# Side-chain substitutions at a nanobody interface with a DUF433 protein

An arginine stands out on the largely hydrophobic, mostly helical surface considered here, part of a bacterial DUF433 domain-containing protein. The binder is a 119-residue nanobody.

Target: MTSIVRIVHSDPDILGGTPVFVGTRVPIRTLLDYLETGDSLNVFLEHFPSVSREQAIAVTVISL

Starting nanobody: QVQLVESGGGLVQAGGSLRLSCAASGITSDDSIMGWYRQAPGKERELVAGIILISDETYYADSVKGRFTISRDNAKNTVYLQMNSLKPEDTAVYYCAAIEFDEHINVYWGQGTQVTVSS

Structure prediction before any mutation:
């Protein structure tokens, strides 16, 4: 069983507390922007290689 | 075209069990997820459980872990939600969803099935 709590992190010292993917400085909002414009998950992962496919899938699933 | 057919909802006493089924047709991507979401009146829709079809990796909301189990039939695109130790707080409309990650992210929803847990 995979823990959802280990996917998103907020730290006041990282982008003012903006929620980011754990282990990165990439905001989860960035993924949501790609999804809203109809861009593919693969394009997002190419642009932000520090984010794993598993992290991006989990945020997508949680955000529905 | 993806179609989702849900079944198994109903009325049950607290502490009881229900098993929901979702039969999917038309899913063509191995990189797909099926899952269950629920929405109670006056609340936001929330993820209950999900399963990645290619790897069988599962996800659960904290509120249901240890009580609910998502599974699938290996031979077909049917997922199940076994709901045990039901509580009145589990009362909601339960929706099956399928998410395809091809060139675009496509989300398909079932019609919803009512689960009511009485005291």

Numbering is sequential along each chain and follows no antibody scheme. Nothing here is measured in a laboratory: structures and outcomes alike come from computation. Each step modifies the best design so far, called the baseline.

## 1. E57S and V107Y

Binder Glu57 (CDR2) hydrogen-bonds to target Thr2, and binder Val107 (CDR3) packs against target Leu64. The predicted effect of substituting both is negative. The nanobody can no longer be placed reliably, so no contacts explain the loss.

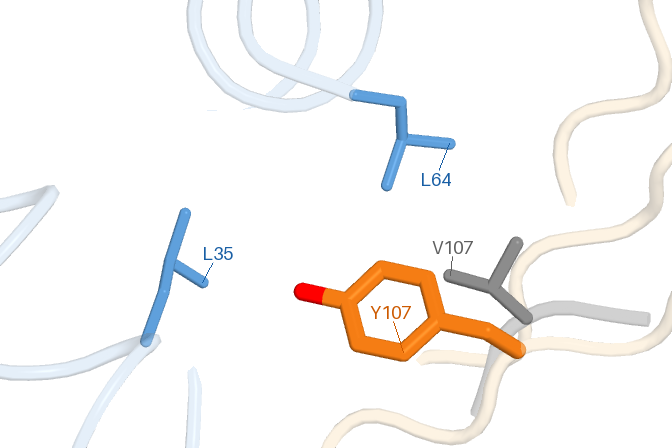
V107Y near target Leu35 and Leu64, with the old side chain gray, the new one orange and target residues blue. Here and below, any dashes link polar atoms that lie close in one sampled model; the discussion ignores those that don't recur across predictions.

## 2. D31F and F101Y

Binder Asp31 (CDR1) forms a salt bridge with target Arg53, while binder Phe101 (CDR3) lies against target Leu41, Ile57 and Thr60. This pair is predicted to weaken binding. No dependable pose emerges, though losing the charge pair or adding a hydroxyl among hydrophobic residues could each be costly.

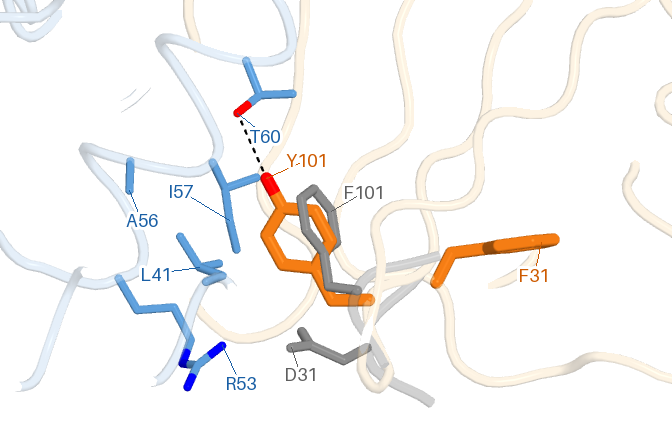
F101Y and D31F with target Leu41, Arg53, Ala56, Ile57 and Thr60.

## 3. I33G, M34V and E57H

In the binder's CDR1, Ile33 packs on target Ile57 and Val61, and Met34 has no steady contact. Binder Glu57 bonds to target Thr2. The variant comes out ahead in the prediction and becomes the baseline.

The pose shifts, and binder Gly33 and Val34 only graze the target. Binder His57 packs on and hydrogen-bonds to target Glu54, an acid that glutamate might repel. Binder Asp31 and Ile52 move against target Ile57, perhaps using room freed by glycine. The three contributions cannot be separated.

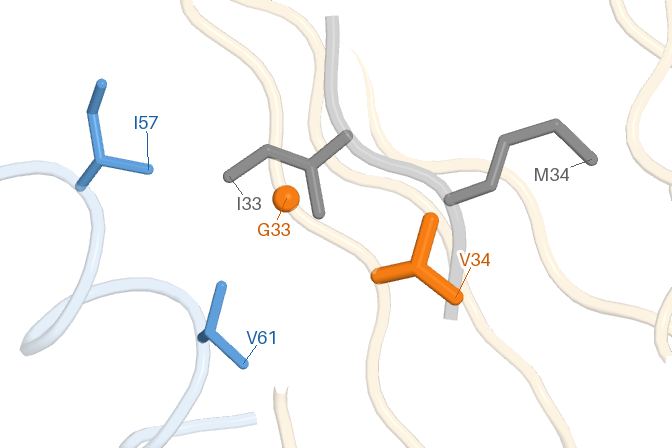
I33G and M34V with target Ile57 and Val61.

## 4. Y59G and F101I

Binder Tyr59 (CDR2) rests on target Ile7 and Ala58, and binder Phe101 spans target Leu35, Leu41, Ile57 and Thr60. Predicted binding is reduced. Glycine merely brushes the target's N-terminus, and isoleucine misses target Leu41, suggesting that the smaller residues cover too little hydrophobic surface.

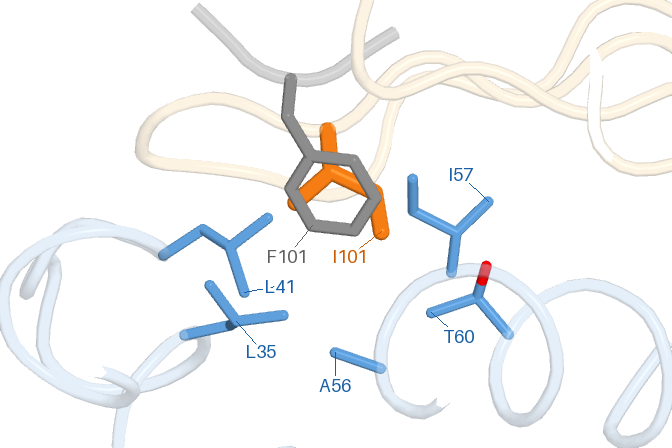
F101I with target Leu35, Leu41, Ala56, Ile57 and Thr60.

## 5. D31K and V34I

Binder Asp31 pairs with target Arg53 and also contacts target Ile57, while binder Val34 grazes target Val61. The substitutions are predicted to destabilize the complex. Binder Ile34 remains peripheral, and Lys31 meets the arginine without a salt bridge. Placing like charges together is the likelier cost.

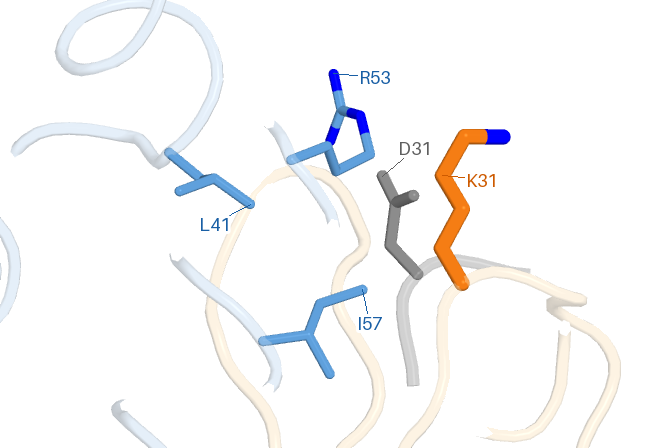
D31K with target Leu41, Arg53 and Ile57.

## 6. G33R, S55H and H57Y

Binder Gly33 lies loosely beside target Ile57 and Val61, and binder Ser55 and His57 (CDR2) both hydrogen-bond to target Glu54. The variant falls behind in the prediction. In a shifted pose, binder Arg33 packs on target Ile57, but neither new CDR2 residue keeps a steady contact. Losing the bonds to the glutamate plausibly contributes.

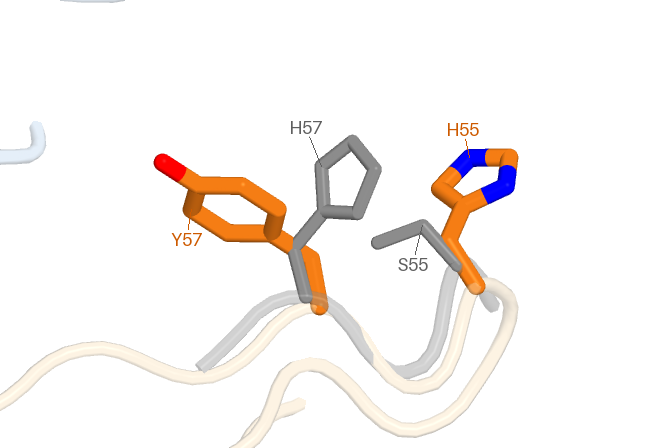
H57Y and S55H, with the old binder laid onto the new pose and no target residue close enough to draw.

## 7. V107I

Binder Val107 packs against the target's C-terminal Leu64. With isoleucine, predicted binding is essentially unchanged. The same contact persists, so the extra carbon apparently adds little, and the baseline keeps valine.

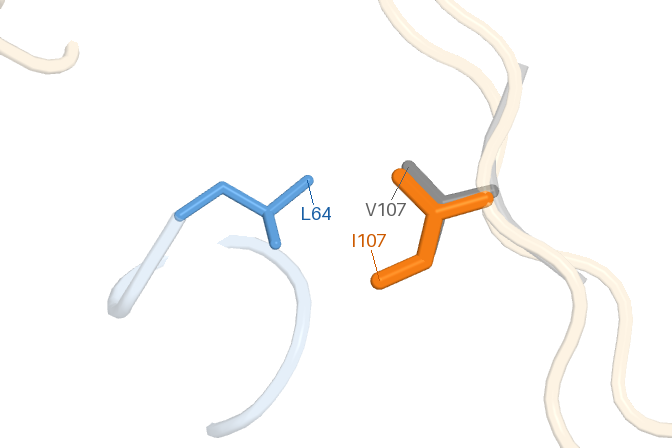
V107I with target Leu64.

## 8. G35L and I105V

Binder Gly35 (CDR1) scarcely reaches target Val61, and binder Ile105 (CDR3) contacts target Leu35. Together the substitutions have a negative predicted effect. The new leucine packs on target Val61 and the valine retains its partner, but the pose shifts and binder Asp31 loses packing against target Arg53 and Ile57. The added bulk may displace the nanobody.

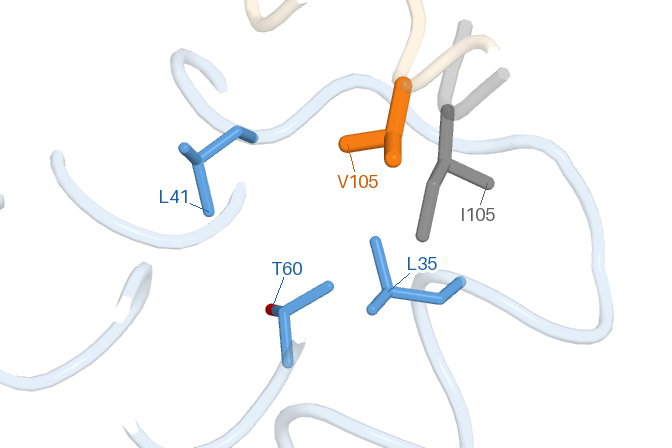
I105V with target Leu35, Leu41 and Thr60.

## 9. G50L

Binder Gly50 (CDR2) makes only glancing contact with target Val61. Leucine is predicted to strengthen binding and is carried forward.

It packs on target Val61 and Ile62, probably filling a hydrophobic gap. Nearby, binder Leu47 regains target Val61, Tyr59 reaches target Ile4, and Tyr60 forms a backbone hydrogen bond with that isoleucine. As the only substitution, G50L can take the credit.

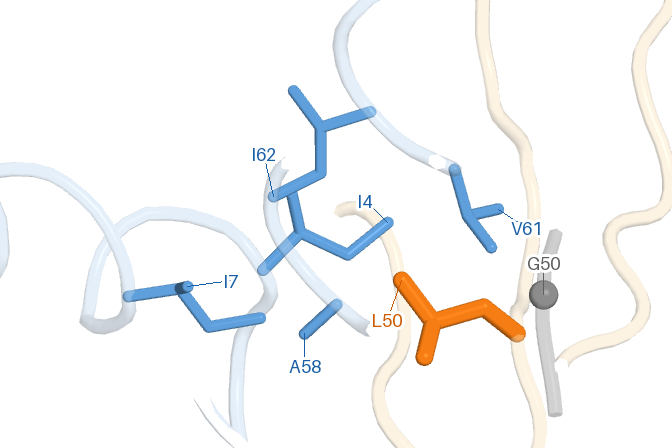
G50L with target Ile4, Ile7, Ala58, Val61 and Ile62.

## 10. S55R, F101M and E103I

Binder Ser55 bonds to target Glu54, binder Phe101 covers the patch around target Leu41, and binder Glu103 (CDR3) skims target Ser40. The predicted effect is strongly negative. Without a trustworthy pose the cause stays open, although both a hydrogen-bonding serine and an aromatic ring have been replaced.

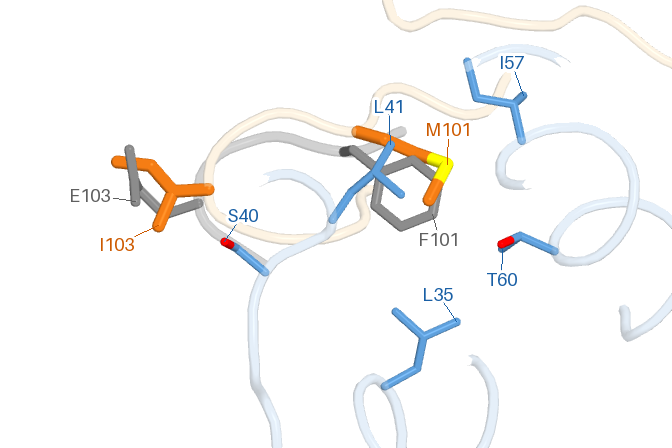
F101M and E103I with target Leu35, Ser40, Leu41, Ile57 and Thr60.

## 11. D31E, A97F and I105V

Binder Asp31 contacts target Leu41 and pairs with target Arg53. In CDR3, binder Ala97 grazes target Leu64, and Ile105 now only brushes target Leu35 and Thr60. This variant comes out far behind in the prediction, with no reliable placement. Glutamate preserves the charge, so its extra length, the bulky phenylalanine or the shorter valine could be responsible.

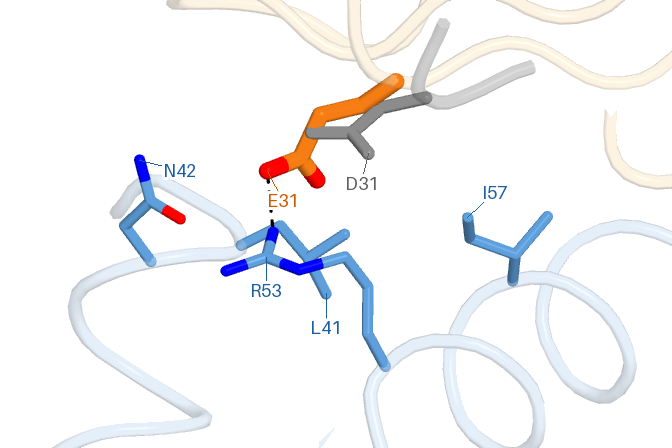
D31E with target Leu41, Asn42, Arg53 and Ile57.

## 12. V34I and F101R

Binder Val34 hardly meets target Val61, whereas binder Phe101 packs on target Leu35, Leu41, Ile57 and Thr60. The changes are predicted to weaken binding. In a different pose, binder Ile34 has no steady partner, and Arg101 hydrogen-bonds to target Ser63 and the backbone of target Ile62. A charged side chain seems ill-suited to the patch the ring occupied.

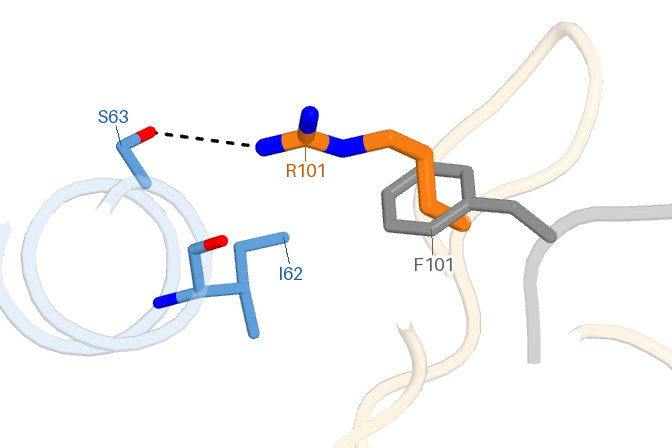
F101R with target Ile62 and Ser63, the old binder laid onto the new pose.

## 13. S32A, H57S and I105M

Binder Ser32 (CDR1) skims target Ile57, binder His57 engages target Glu54, and binder Ile105 brushes target Leu35 and Thr60. The predicted effect is neutral, and the baseline stands. Alanine and methionine remain marginal, while the new serine keeps the bond to target Glu54. The histidine ring thus appears dispensable, which casts some suspicion on V107Y in step 1, though the baseline differs.

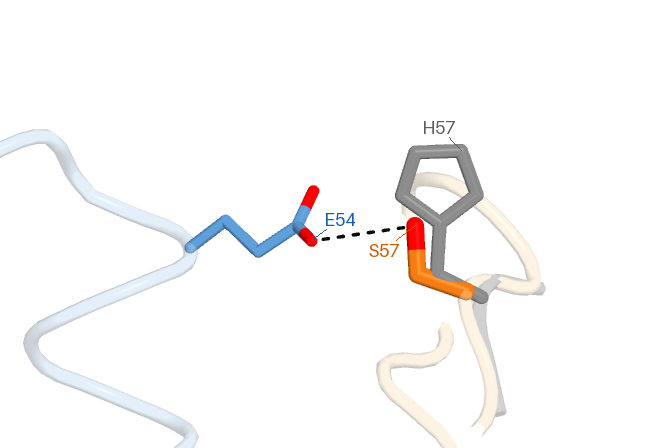
H57S with target Glu54.

## 14. Y59D

Binder Tyr59 packs on target Thr2, Ile4 and Ile7 and hydrogen-bonds to target Glu54. Aspartate is predicted to destabilize the complex. It makes only faint contact with the target's N-terminal segment, and binder His57 loses its bond to target Glu54. As with glycine earlier, the missing ring is a likely cause.

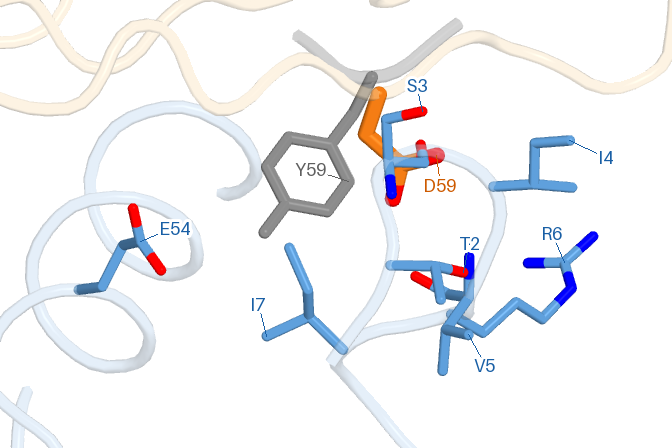
Y59D with target Thr2 through Ile7 and Glu54.

## 15. A97H and I105L

Binder Ala97 sits at the fringe of target Leu64, and binder Ile105 lightly touches target Leu35 and Thr60. Predicted binding is improved, and both substitutions enter the baseline.

Binder His97 packs on target Val61 and hydrogen-bonds to its backbone, while Leu105 settles against target Leu35. These gains apparently outweigh lost packing, including that of binder Tyr37 and Trp109 on target Leu64. Neither substitution is tested alone.

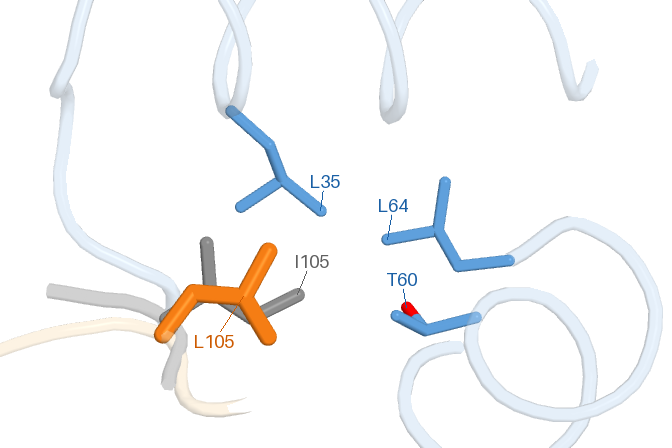
I105L with target Leu35, Thr60 and Leu64.

## 16. S32A, I99V and H104R

Binder Ser32 grazes target Ile57. In CDR3, binder Ile99 packs on target Thr60, Val61 and Leu64, and His104 has no steady partner. The variant comes out level in the prediction and is not adopted. Alanine and arginine add no contacts. Valine gives up target Leu64, but binder Leu105 picks it up, possibly compensating.

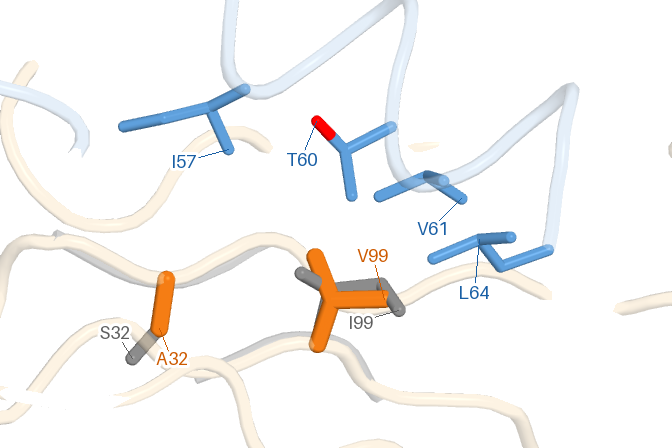
I99V and S32A with target Ile57, Thr60, Val61 and Leu64.

## 17. I99L and F101Y

Binder Ile99 contacts target Thr60, Val61 and Leu64, next to binder Phe101 on target Leu35, Leu41, Ile57 and Thr60. Here the predicted effect is negative. Both replacements keep these partners, and tyrosine adds a hydrogen bond to target Thr60. However, binder His97 loses its backbone bond and Leu105 leaves target Leu35, suggesting that the altered shapes disturb their neighbors.

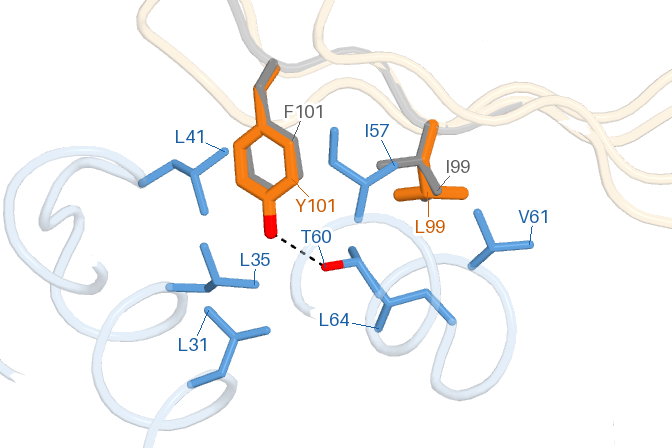
F101Y and I99L with target Leu31, Leu35, Leu41, Ile57, Thr60, Val61 and Leu64.

## 18. D30S and S32A

Binder Asp30 (CDR1) has no steady contact, and binder Ser32 just reaches target Ile57. Predicted binding is about the same, so the baseline is retained. Both positions stay peripheral, which probably explains their tolerance.

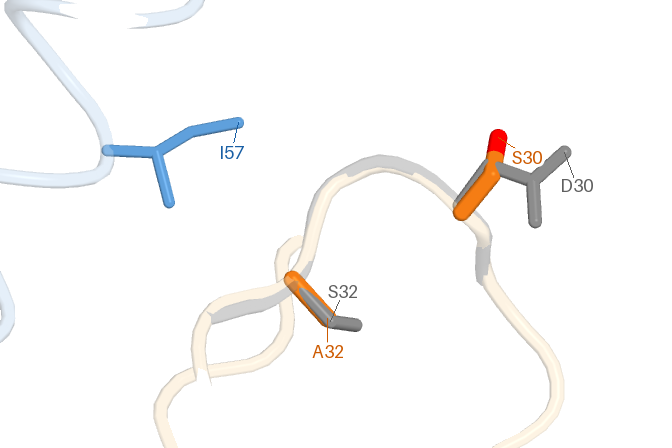
S32A and D30S with target Ile57.

## The best design and what the target favors

The best design, from step 15, carries I33G, M34V, G50L, E57H, A97H and I105L. It comes out far ahead of the start in the prediction, with a confidently modelled interface.

Final nanobody: QVQLVESGGGLVQAGGSLRLSCAASGITSDDSGVGWYRQAPGKERELVALIILISDHTYYADSVKGRFTISRDNAKNTVYLQMNSLKPEDTAVYYCHAIEFDEHLNVYWGQGTQVTVSS

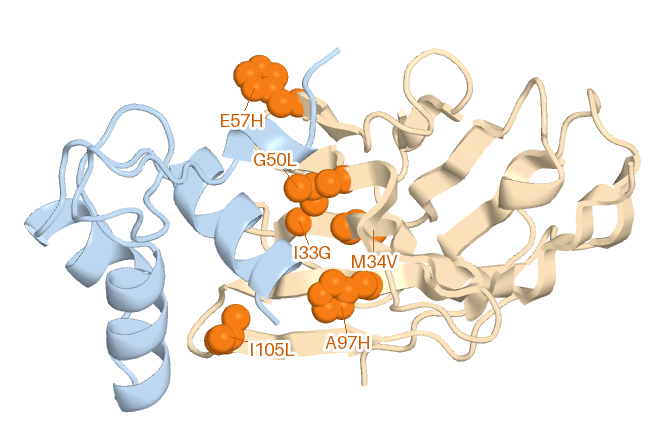
The final complex, target pale blue and binder pale orange, with side chains that differ from the start as orange spheres.

The predictions favor close packing around target Val61, supplied by binder Leu47, Leu50, His97 and Ile99, with binder Tyr37 and His97 bonding to its backbone. Leucine at binder position 50 is the only gain isolated to one substitution.

On one flank, the predictions favor binder Phe101 over target Leu35, Leu41, Ile57 and Thr60, beside aliphatic residues at binder positions 105 and 107. On the other, they favor binder Tyr59 against the target's N-terminus. Target Arg53 is best matched by binder Asp31, and target Glu54 by compact hydrogen-bond donors at binder positions 55 and 57. Binder positions 30, 32 and 104 appear tolerant.

The predictions argue against removing the Tyr59 ring and against replacing Asp31 or Phe101, even conservatively, although those two are only ever changed alongside other residues. Extra bulk at binder position 35 is also suspect, since a new contact may not pay for disturbing its neighbors.